Interviewer: The target is a FeoA-like domain protein, annotated as a ferrous iron transporter, from FCB group bacteria.

Target sequence: MERVNLTMMKSGDRGTVTEINGGQRVKARLGALGIRPGAKITKKSSQLLRGPVTIGMGNTQAAIGFGMAKKIIVDLEQ

Starting antibody Fv: VH: EVQLVESGGGLIQPGGSLRLSCAASGFTFSSYDMSWVRQAPGKGLEWVSVILDSGEIGYADSVKGRFTISRDNSKNTLYLQMSSLRAEDTAVYYCARLEASAFEYWGQGTMVTVSS VL: DIQMTQSPFTLSASVGDRVTITCRASQSTLLDLNWYQQKPGKAPKLLIYANDDLGSGVPSRFSGSESGTDFTLTISSLQPEDFATYYCQQLFSGQYTFGQGTKVEIK

Backbone model:
């Protein structure tokens, strides 16, 4: 089982969020989109030059800035 | 202590070339993304170029094709080769160390003046 | 195409005032937005990065917030050393973009 931050995932990777390393404001912003410990996500894409990372959560997608994405810890699926 | 010291600025005629250098110290240079940001006299900040620790490079549209960013990790030095210089390139050029999307540390800048 | 609209362009204030500067981005609310302070003749200094994190040595009177595409820098009680120009900045689509700047002047 491999724990990585969201920016280390490759396109198509799936995983479960285990931890969010940030203050209450970061957690609230992500939580409003369903990004919280236990959430299942798929890495869709990332923009070049450490730009935003796009993830899928069920039938929805979110673009997340690289800095915020580094704070999201994920257990990678096989 | 993180230090970034730019050099190589000066007065040049339009169409000319200059090479800027940024000597870095106080951190593991090869582990950080580095960037050039410029500021024309009395104007705001304008990003110029970035080079990631991976070697991936980006340019602002205004300089693409004329400027080349590079780094020498063995010398802890960032470079900006400028060619086909124009009057609108007149600015103070800052070297900056990036943390994610943020310009965390800045040098004091070197002035480039492009004038006939 | 990323556009950053910063307001106001110039702000006159007195020591002790609460100062609010707004940066409107044309894109998503979850993107990182950073704030910088620049004094005349000096390099910019990072104030706020990624979310609401304070830069090194930045006093707690500085804070950042966002609602929709509006990002706000607040100085809770303006000090004499805070008279400066402030810039917001984002990274999107391979471009780093700064706002036009807000000059905070003594009233």
């Amino acid at each position: 089982m491999e724990r990585v931050n969201l920016t280390m995932m490759k396109s198509g990777d799936r995983g479960t969020v285990t931890e969010i390393n940030g203050g209450q404001r970061v957690k609230a912003r992500l939580g409003a989109l369903g990004i919280r410990p236990g959430a299942k996500i798929t890495k869709k894409s990332s923009q070049l030059l450490r730009g935003p990372v796009t993830i899928g959560m069920g039938n929805t997608q979110a673009a997340i800035g690289f800095g915020m994405a580094k704070k999201i810890i994920v257990d990678l699926e096989q | 202590e993180v230090q970034l010291v730019e050099s190589g600025g000066g007065l040049i005629q339009p169409g000319g070339s200059l090479r800027l250098s940024c000597a870095a110290s106080g951190f593991t240079f090869s582990s950080y993304d580095m960037s050039w940001v410029r500021q024309a006299p009395g104007k705001g900040l304008e990003w110029v170029s970035v080079i990631l620790d991976s070697g991936e490079i980006g340019y602002a549209d205004s300089v693409k094709g004329r400027f080349t960013i590079s780094r020498d990790n063995s010398k802890n030095t960032l470079y900006l080769q400028m060619s086909s210089l124009r009057a609108e390139d007149t600015a103070v050029y800052y070297c900056a160390r990036l943390e994610a999307s943020a310009f965390e540390y800045w040098g004091q800048g070197t002035m480039v003046t492009v004038s006939s | 195409d990323i556009q950053m609209t910063q307001s106001p362009f110039t702000l006159s204030a007195s020591v002790g005032d609460r100062v609010t500067i707004t940066c409107r981005a044309s894109q998503s609310t979850l993107l990182d937005l950073n704030w910088y302070q620049q004094k005349p003749g000096k390099a910019p200094k990072l104030l706020i990065y990624a979310n609401d994190d304070l830069g090194s040595g930045v006093p707690s009177r500085f804070s950042g917030s966002e609602s929709g595409t509006d990002f706000t820098l607040t100085i809770s009680s303006l000090q004499p050393e805070d008279f400066a120009t402030y810039y917001c900045q984002q990274l999107f689509s391979g471009q780093y973009t700064f706002g036009q700047g807000t000059k905070v002047e003594i009233k």

Where is the site?

Designer: It spans the Leu48–Pro52 loop, the Arg25–Leu33 helix and Ala63–Lys71, mixing hydrophobic patches with positive charges. Antibody residues carry H: or L:, target residues are unprefixed, and each chain is numbered sequentially. All structures and binding effects here are computed, not measured.

Interviewer: H:Val50 touches Leu49, H:Leu52 touches Leu49 and Arg50, and L:Asp53 pairs with Lys71. Should H:Val50 to Trp, H:Leu52 to Trp and L:Asp53 to Glu go into affinity maturation?

Designer: No, predicted binding collapses, with no reliable pose. The tryptophans may crowd Leu49, but no mutation is isolated.

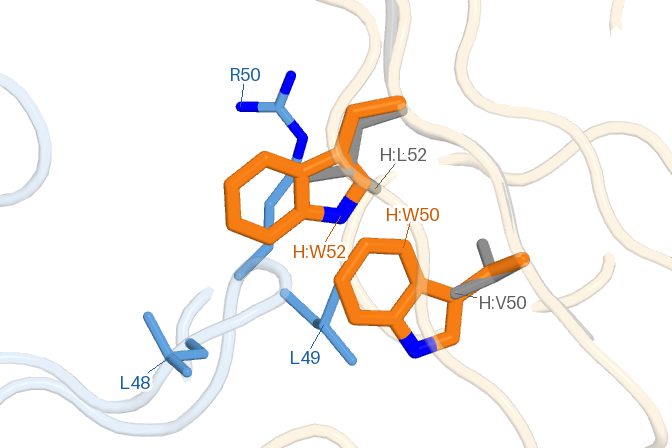
H:Val50 to Trp and H:Leu52 to Trp are overlaid on the earlier pose near Leu49 and Arg50, with old side chains gray, new orange and target blue. Only one of the repeated predictions is pictured each time, with dashes for its possible hydrogen bonds; the description keeps to bonds found in a majority of the models.

Interviewer: L:Asn51 grazes Val26, Arg29 and Met68, and L:Leu91 meets Gly51. Is H:Leu52 to Thr with L:Asn51 to His and L:Leu91 to Phe a downgrade?

Designer: Yes, a large predicted downgrade, leaving the pose uncertain. Polar threonine may suit Leu49 poorly, though the blame could be shared.

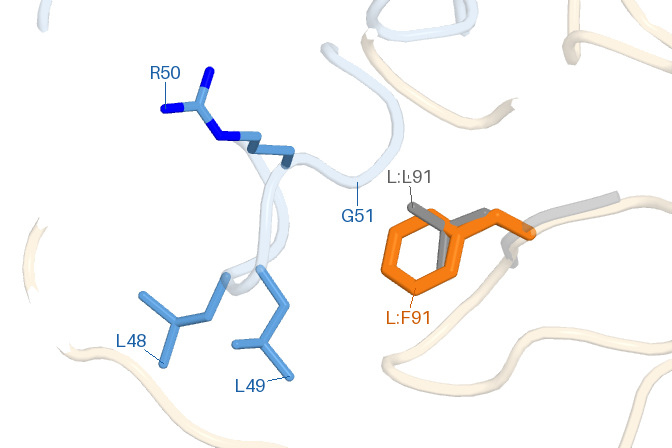
L:Leu91 to Phe beside Leu49, Arg50 and Gly51.

Interviewer: Does L:Leu91 to Phe alone, by Gly51, bind more strongly?

Designer: No, it is predicted to bind about as well. The ring adds Leu49 and Arg50, while H:Glu56 loses Leu49 and L:Phe92 loses Pro52. This mutation alone cannot explain the previous collapse.

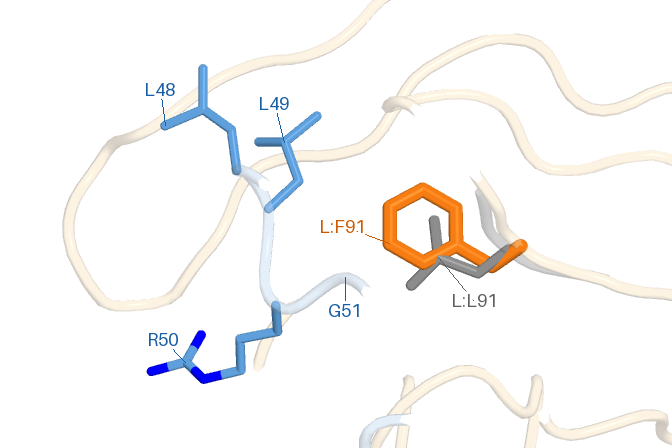
L:Leu91 to Phe near target residues Leu48 to Gly51.

Interviewer: L:Leu30 touches Leu33 and shares a backbone hydrogen bond with Gly65; L:Leu31 touches Pro52. Summarise the effect of L:Leu30 to Ile with L:Leu31 to Gln.

Designer: Essentially unaltered predicted binding. Isoleucine only brushes Arg29, but glutamine hydrogen-bonds to Arg29 and meets Met68, perhaps compensating.

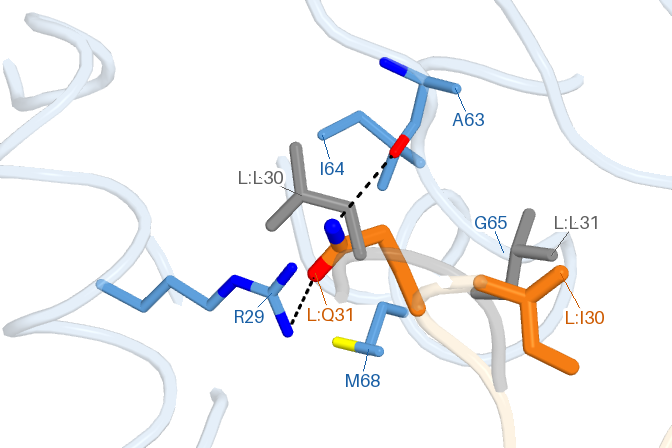
L:Leu30 to Ile and L:Leu31 to Gln near Arg29 and Met68, with the old binder overlaid on the new pose.

Interviewer: L:Asp32 lies against Gly65 and Gly67 and hydrogen-bonds to the Gly67 and Met68 backbone; L:Ser93's backbone bonds to Gln47. Should L:Leu30 to Ser, L:Asp32 to Arg and L:Ser93 to Thr advance?

Designer: No, they seem to undermine predicted binding severely, and no dependable pose emerges. Aspartate suits the exposed backbone amides at a helix's start; arginine probably cannot replace it, though the other mutations may contribute.

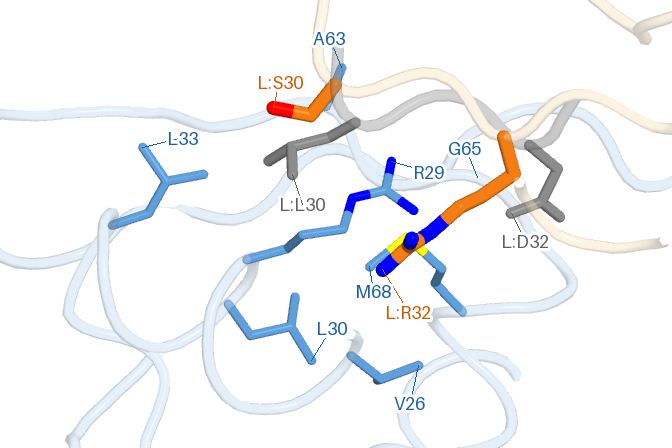
L:Leu30 to Ser and L:Asp32 to Arg, overlaid on the earlier pose near Leu33, Gly65 and Met68.

Interviewer: H:Glu56 touches Leu49 and hydrogen-bonds to its backbone. Is H:Glu56 to Phe, with the lightly engaged L:Asn51 to Gln, a downgrade?

Designer: No, a lateral move in the predictions. Both new residues only skim the target, and H:Val50 loses Leu49 while L:Leu91 gains Arg50. That hydrogen bond appears dispensable.

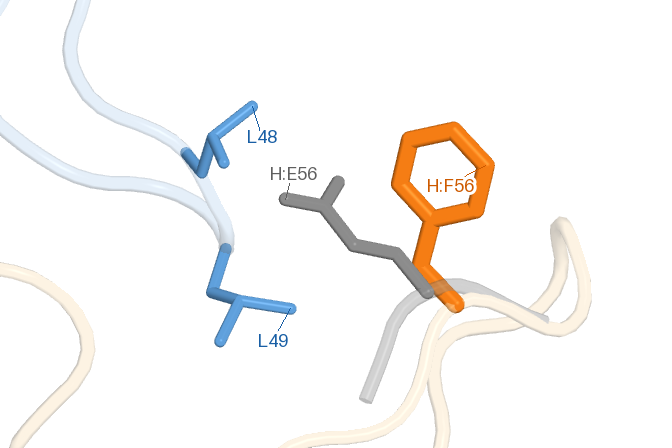
H:Glu56 to Phe beside Leu48 and Leu49.

Interviewer: H:Asp53 forms a salt bridge with Arg50. Is H:Asp53 to Ser stronger?

Designer: No, computed binding is similar. Serine hydrogen-bonds to Arg50, which may suffice with H:Asp33 also offering a negative charge.

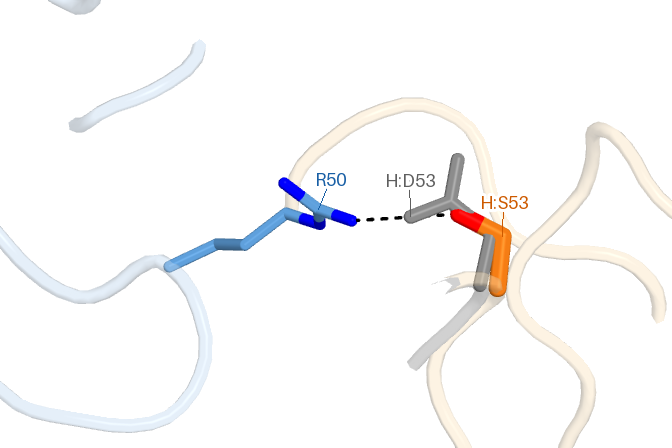
H:Asp53 to Ser beside Arg50.

Interviewer: What follows from L:Asp32 to Thr alone, at those Gly67 and Met68 backbone bonds?

Designer: Reduced predicted binding, without a trustworthy pose. Short, neutral threonine presumably caps the helix less well.

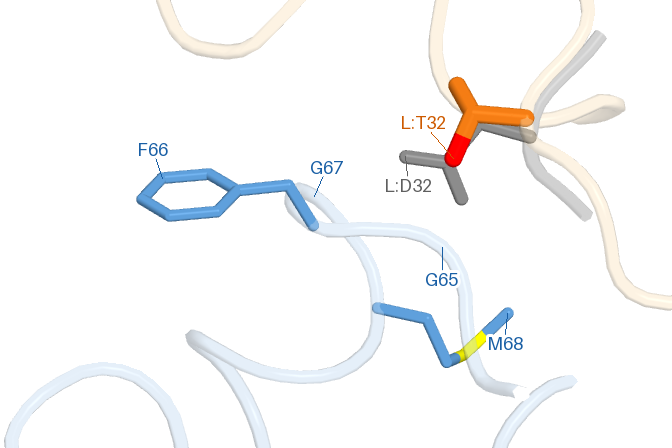
L:Asp32 to Thr near Gly65, Gly67 and Met68.

Interviewer: H:Ala100 rests against Phe66. Should H:Ala100 to Thr, H:Leu52 to Gly and L:Asp53 to Ser advance?

Designer: No, modelled binding falls and the pose is unresolved. Glycine strips the side chain from Leu49 and Arg50, and serine cannot salt-bridge Lys71; either could matter.

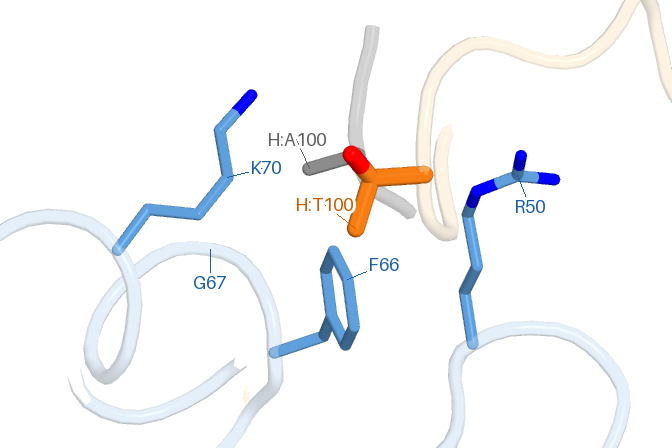
H:Ala100 to Thr near Phe66 and Lys70.

Interviewer: Is H:Leu52 to Phe alone, against Leu49 and Arg50, a downgrade?

Designer: Yes, a predicted downgrade, with no convincing pose. Phenylalanine is hydrophobic too, so size or shape is the likely problem.

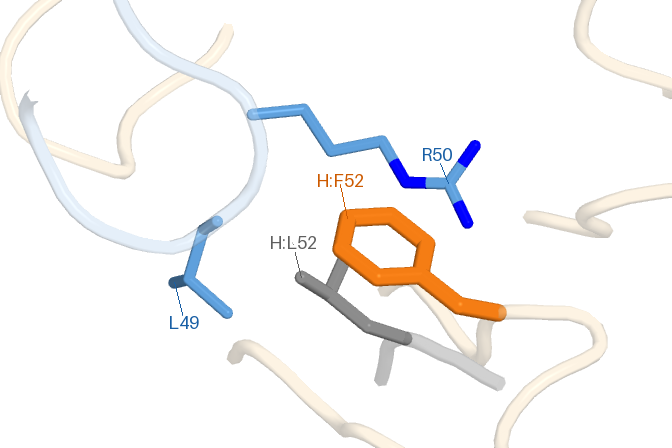
H:Leu52 to Phe beside Leu49 and Arg50.

Interviewer: H:Ala100 touches Phe66, H:Ser101 has no lasting contact, and L:Asn51 is marginal. Is H:Ala100 to Ser with H:Ser101 to Val and L:Asn51 to Phe stronger?

Designer: Yes, it is predicted stronger and becomes the working design. Serine keeps Phe66 and hydrogen-bonds to Lys70, valine meets Arg50, and phenylalanine covers Met68. Added hydrophobic contact may help, but the credit is joint.

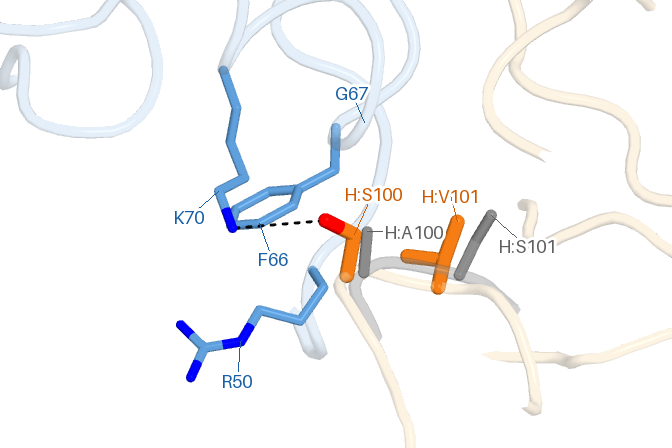
H:Ala100 to Ser and H:Ser101 to Val near Arg50, Phe66 and Lys70.

Interviewer: L:Phe92 sits against Pro52. Summarise L:Phe92 to Met.

Designer: Little change in predicted binding, despite gains elsewhere, including a salt bridge from L:Asp52 to Arg25. Methionine keeps Pro52, so a ring seems unnecessary. The working design stays.

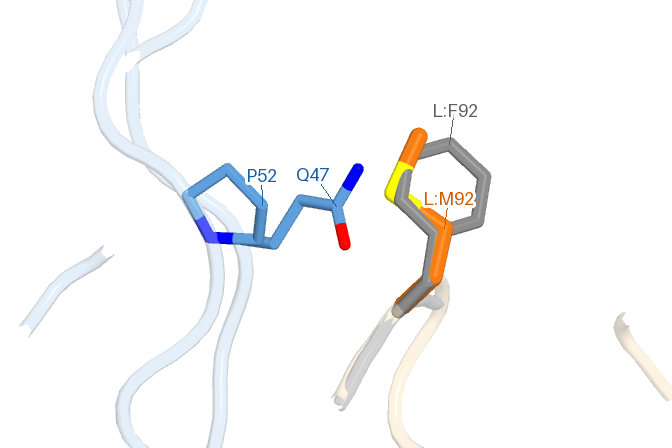
L:Phe92 to Met near Gln47 and Pro52.

Interviewer: H:Ile57 grazes Leu49, L:Leu91 now touches Arg50, and L:Ser93's backbone bonds to Gln47. Should H:Ile57 to Thr, L:Leu91 to Thr and L:Ser93 to Asp advance?

Designer: Yes, they seem to boost predicted binding, and all are kept. The new residues make little contact. L:Leu31 gains Arg29 and Met68, while the heavy chain loses its salt bridge and hydrogen bond to Lys70. The contacts don't readily explain the gain.

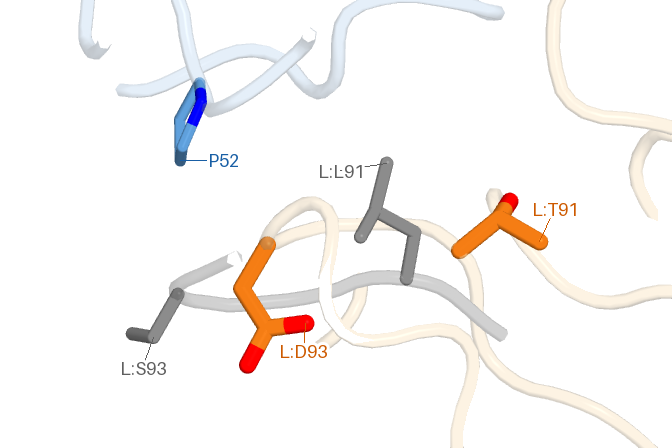
L:Leu91 to Thr and L:Ser93 to Asp near Pro52, with the old binder overlaid on the new pose.

Interviewer: H:Leu52 still touches Leu49 and Arg50; L:Leu33 has no stable contact. Is H:Leu52 to Val with L:Leu33 to Val a downgrade?

Designer: No, a predicted upgrade, and the new working design. H:Val52 keeps both partners, L:Val33 stays off the target, and L:Asp32 loses its Met68 bond. A compact hydrophobe may fit better at H:52, or L:Val33 may act indirectly.

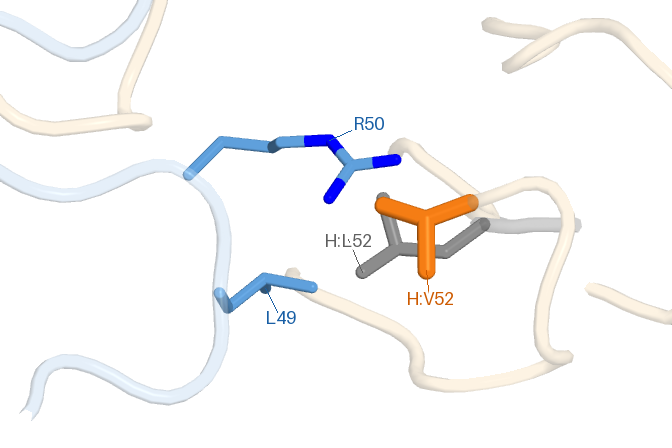
H:Leu52 to Val beside Leu49 and Arg50.

Interviewer: H:Glu56 touches Leu49, L:Leu30 touches Leu33, and L:Asp93 skims Arg50 to Pro52. Is H:Glu56 to Met with L:Leu30 to Trp and L:Asp93 to Tyr stronger?

Designer: No, it is predicted weaker. Methionine adds Leu48, tyrosine reaches Gln47, and tryptophan spans Pro52, Ala63 and Ile64. However, the pose shifts, costing contacts with Val26 and Gly67 and L:Phe92's hold on Pro52. The added bulk may displace the antibody.

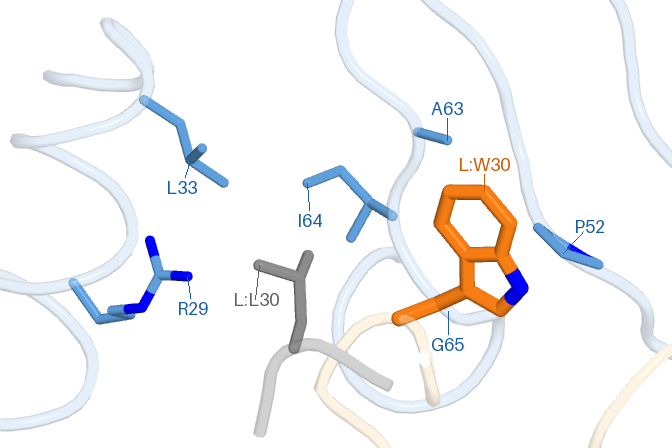
L:Leu30 to Trp near Pro52, Ala63 and Ile64.

Interviewer: H:Val52 meets Leu49 and Arg50, L:Asp32 now just brushes Gly65 and Met68, and L:Asp52 pairs with Arg25. Summarise H:Val52 to Pro with L:Asp32 to Asn and L:Asp52 to Phe.

Designer: Sharply reduced predicted binding, with no credible pose. Proline may distort the loop, and two negative charges disappear opposite a positive site; their effects cannot be separated.

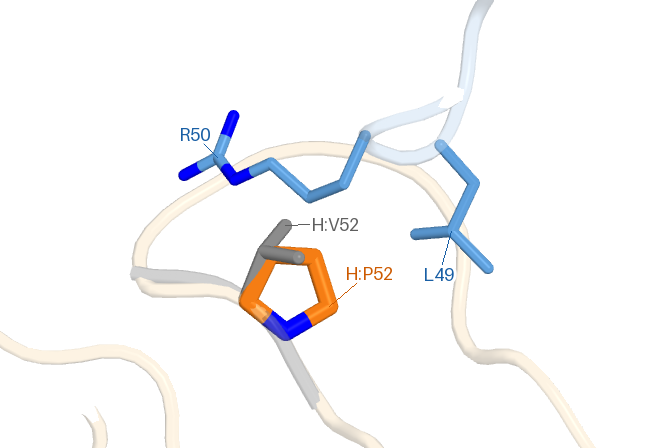
H:Val52 to Pro, overlaid on the earlier pose near Leu49 and Arg50.

Interviewer: H:Val50 now only grazes Leu49. Should H:Val50 to Gln advance?

Designer: Yes, it seems to boost predicted binding and is kept. Glutamine settles against Leu49, probably because its longer side chain closes a gap.

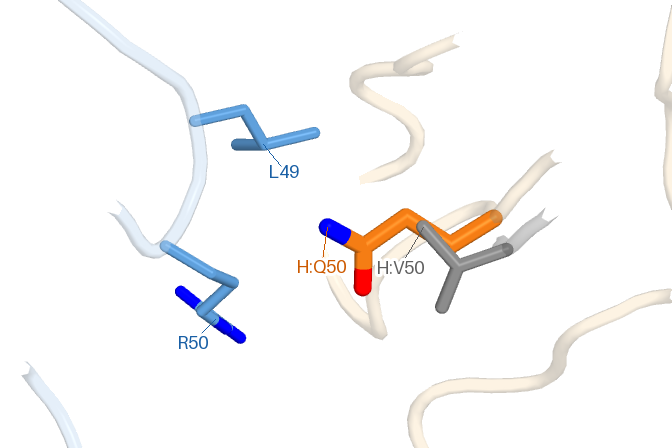
H:Val50 to Gln beside Leu49 and Arg50.

Interviewer: Which design is best overall?

Designer: That mutant, which is predicted to bind far better than the start, with a confidently modelled interface.

Final sequence: VH: EVQLVESGGGLIQPGGSLRLSCAASGFTFSSYDMSWVRQAPGKGLEWVSQIVDSGETGYADSVKGRFTISRDNSKNTLYLQMSSLRAEDTAVYYCARLESVAFEYWGQGTMVTVSS VL: DIQMTQSPFTLSASVGDRVTITCRASQSTLLDVNWYQQKPGKAPKLLIYAFDDLGSGVPSRFSGSESGTDFTLTISSLQPEDFATYYCQQTFDGQYTFGQGTKVEIK

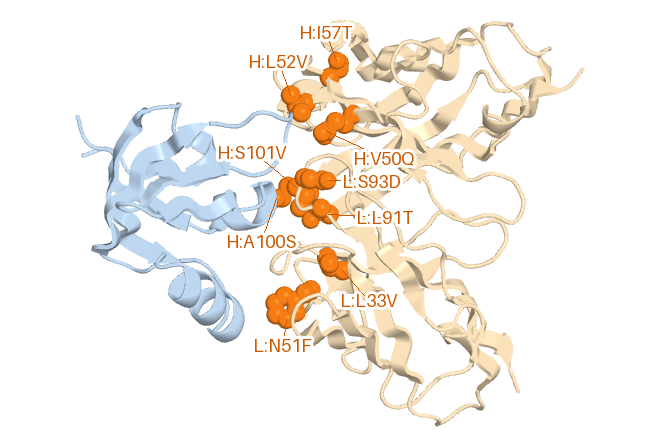
The final complex, with target pale blue, binder pale orange and changed side chains as orange spheres.

Interviewer: What does this target want?

Designer: The predictions favor modest-sized side chains around Leu49 and Arg50: glutamine at H:50 and a compact aliphatic residue at H:52. Hydrophobic residues cover the rest: H:Val101 at Phe66 and Gly67, L:Leu30 at Leu33 and Ile64, L:Leu31 at Val26 and Met68, L:Phe51 at Arg25, and L:Phe92 at Pro52 and Ala63 to Gly65.

Acidic residues meet the positive charges: H:Asp33 and H:Asp53 at Arg50, L:Asp53 at Lys71, and framework L:Glu66 at Arg25 and Arg29, although serine can serve at H:53.

The predictions disfavor aromatics at H:52 and replacing L:Asp32, even though its contacts fade in later designs. Adding several bulky residues at once also looks risky, since new contacts can come at the cost of the pose.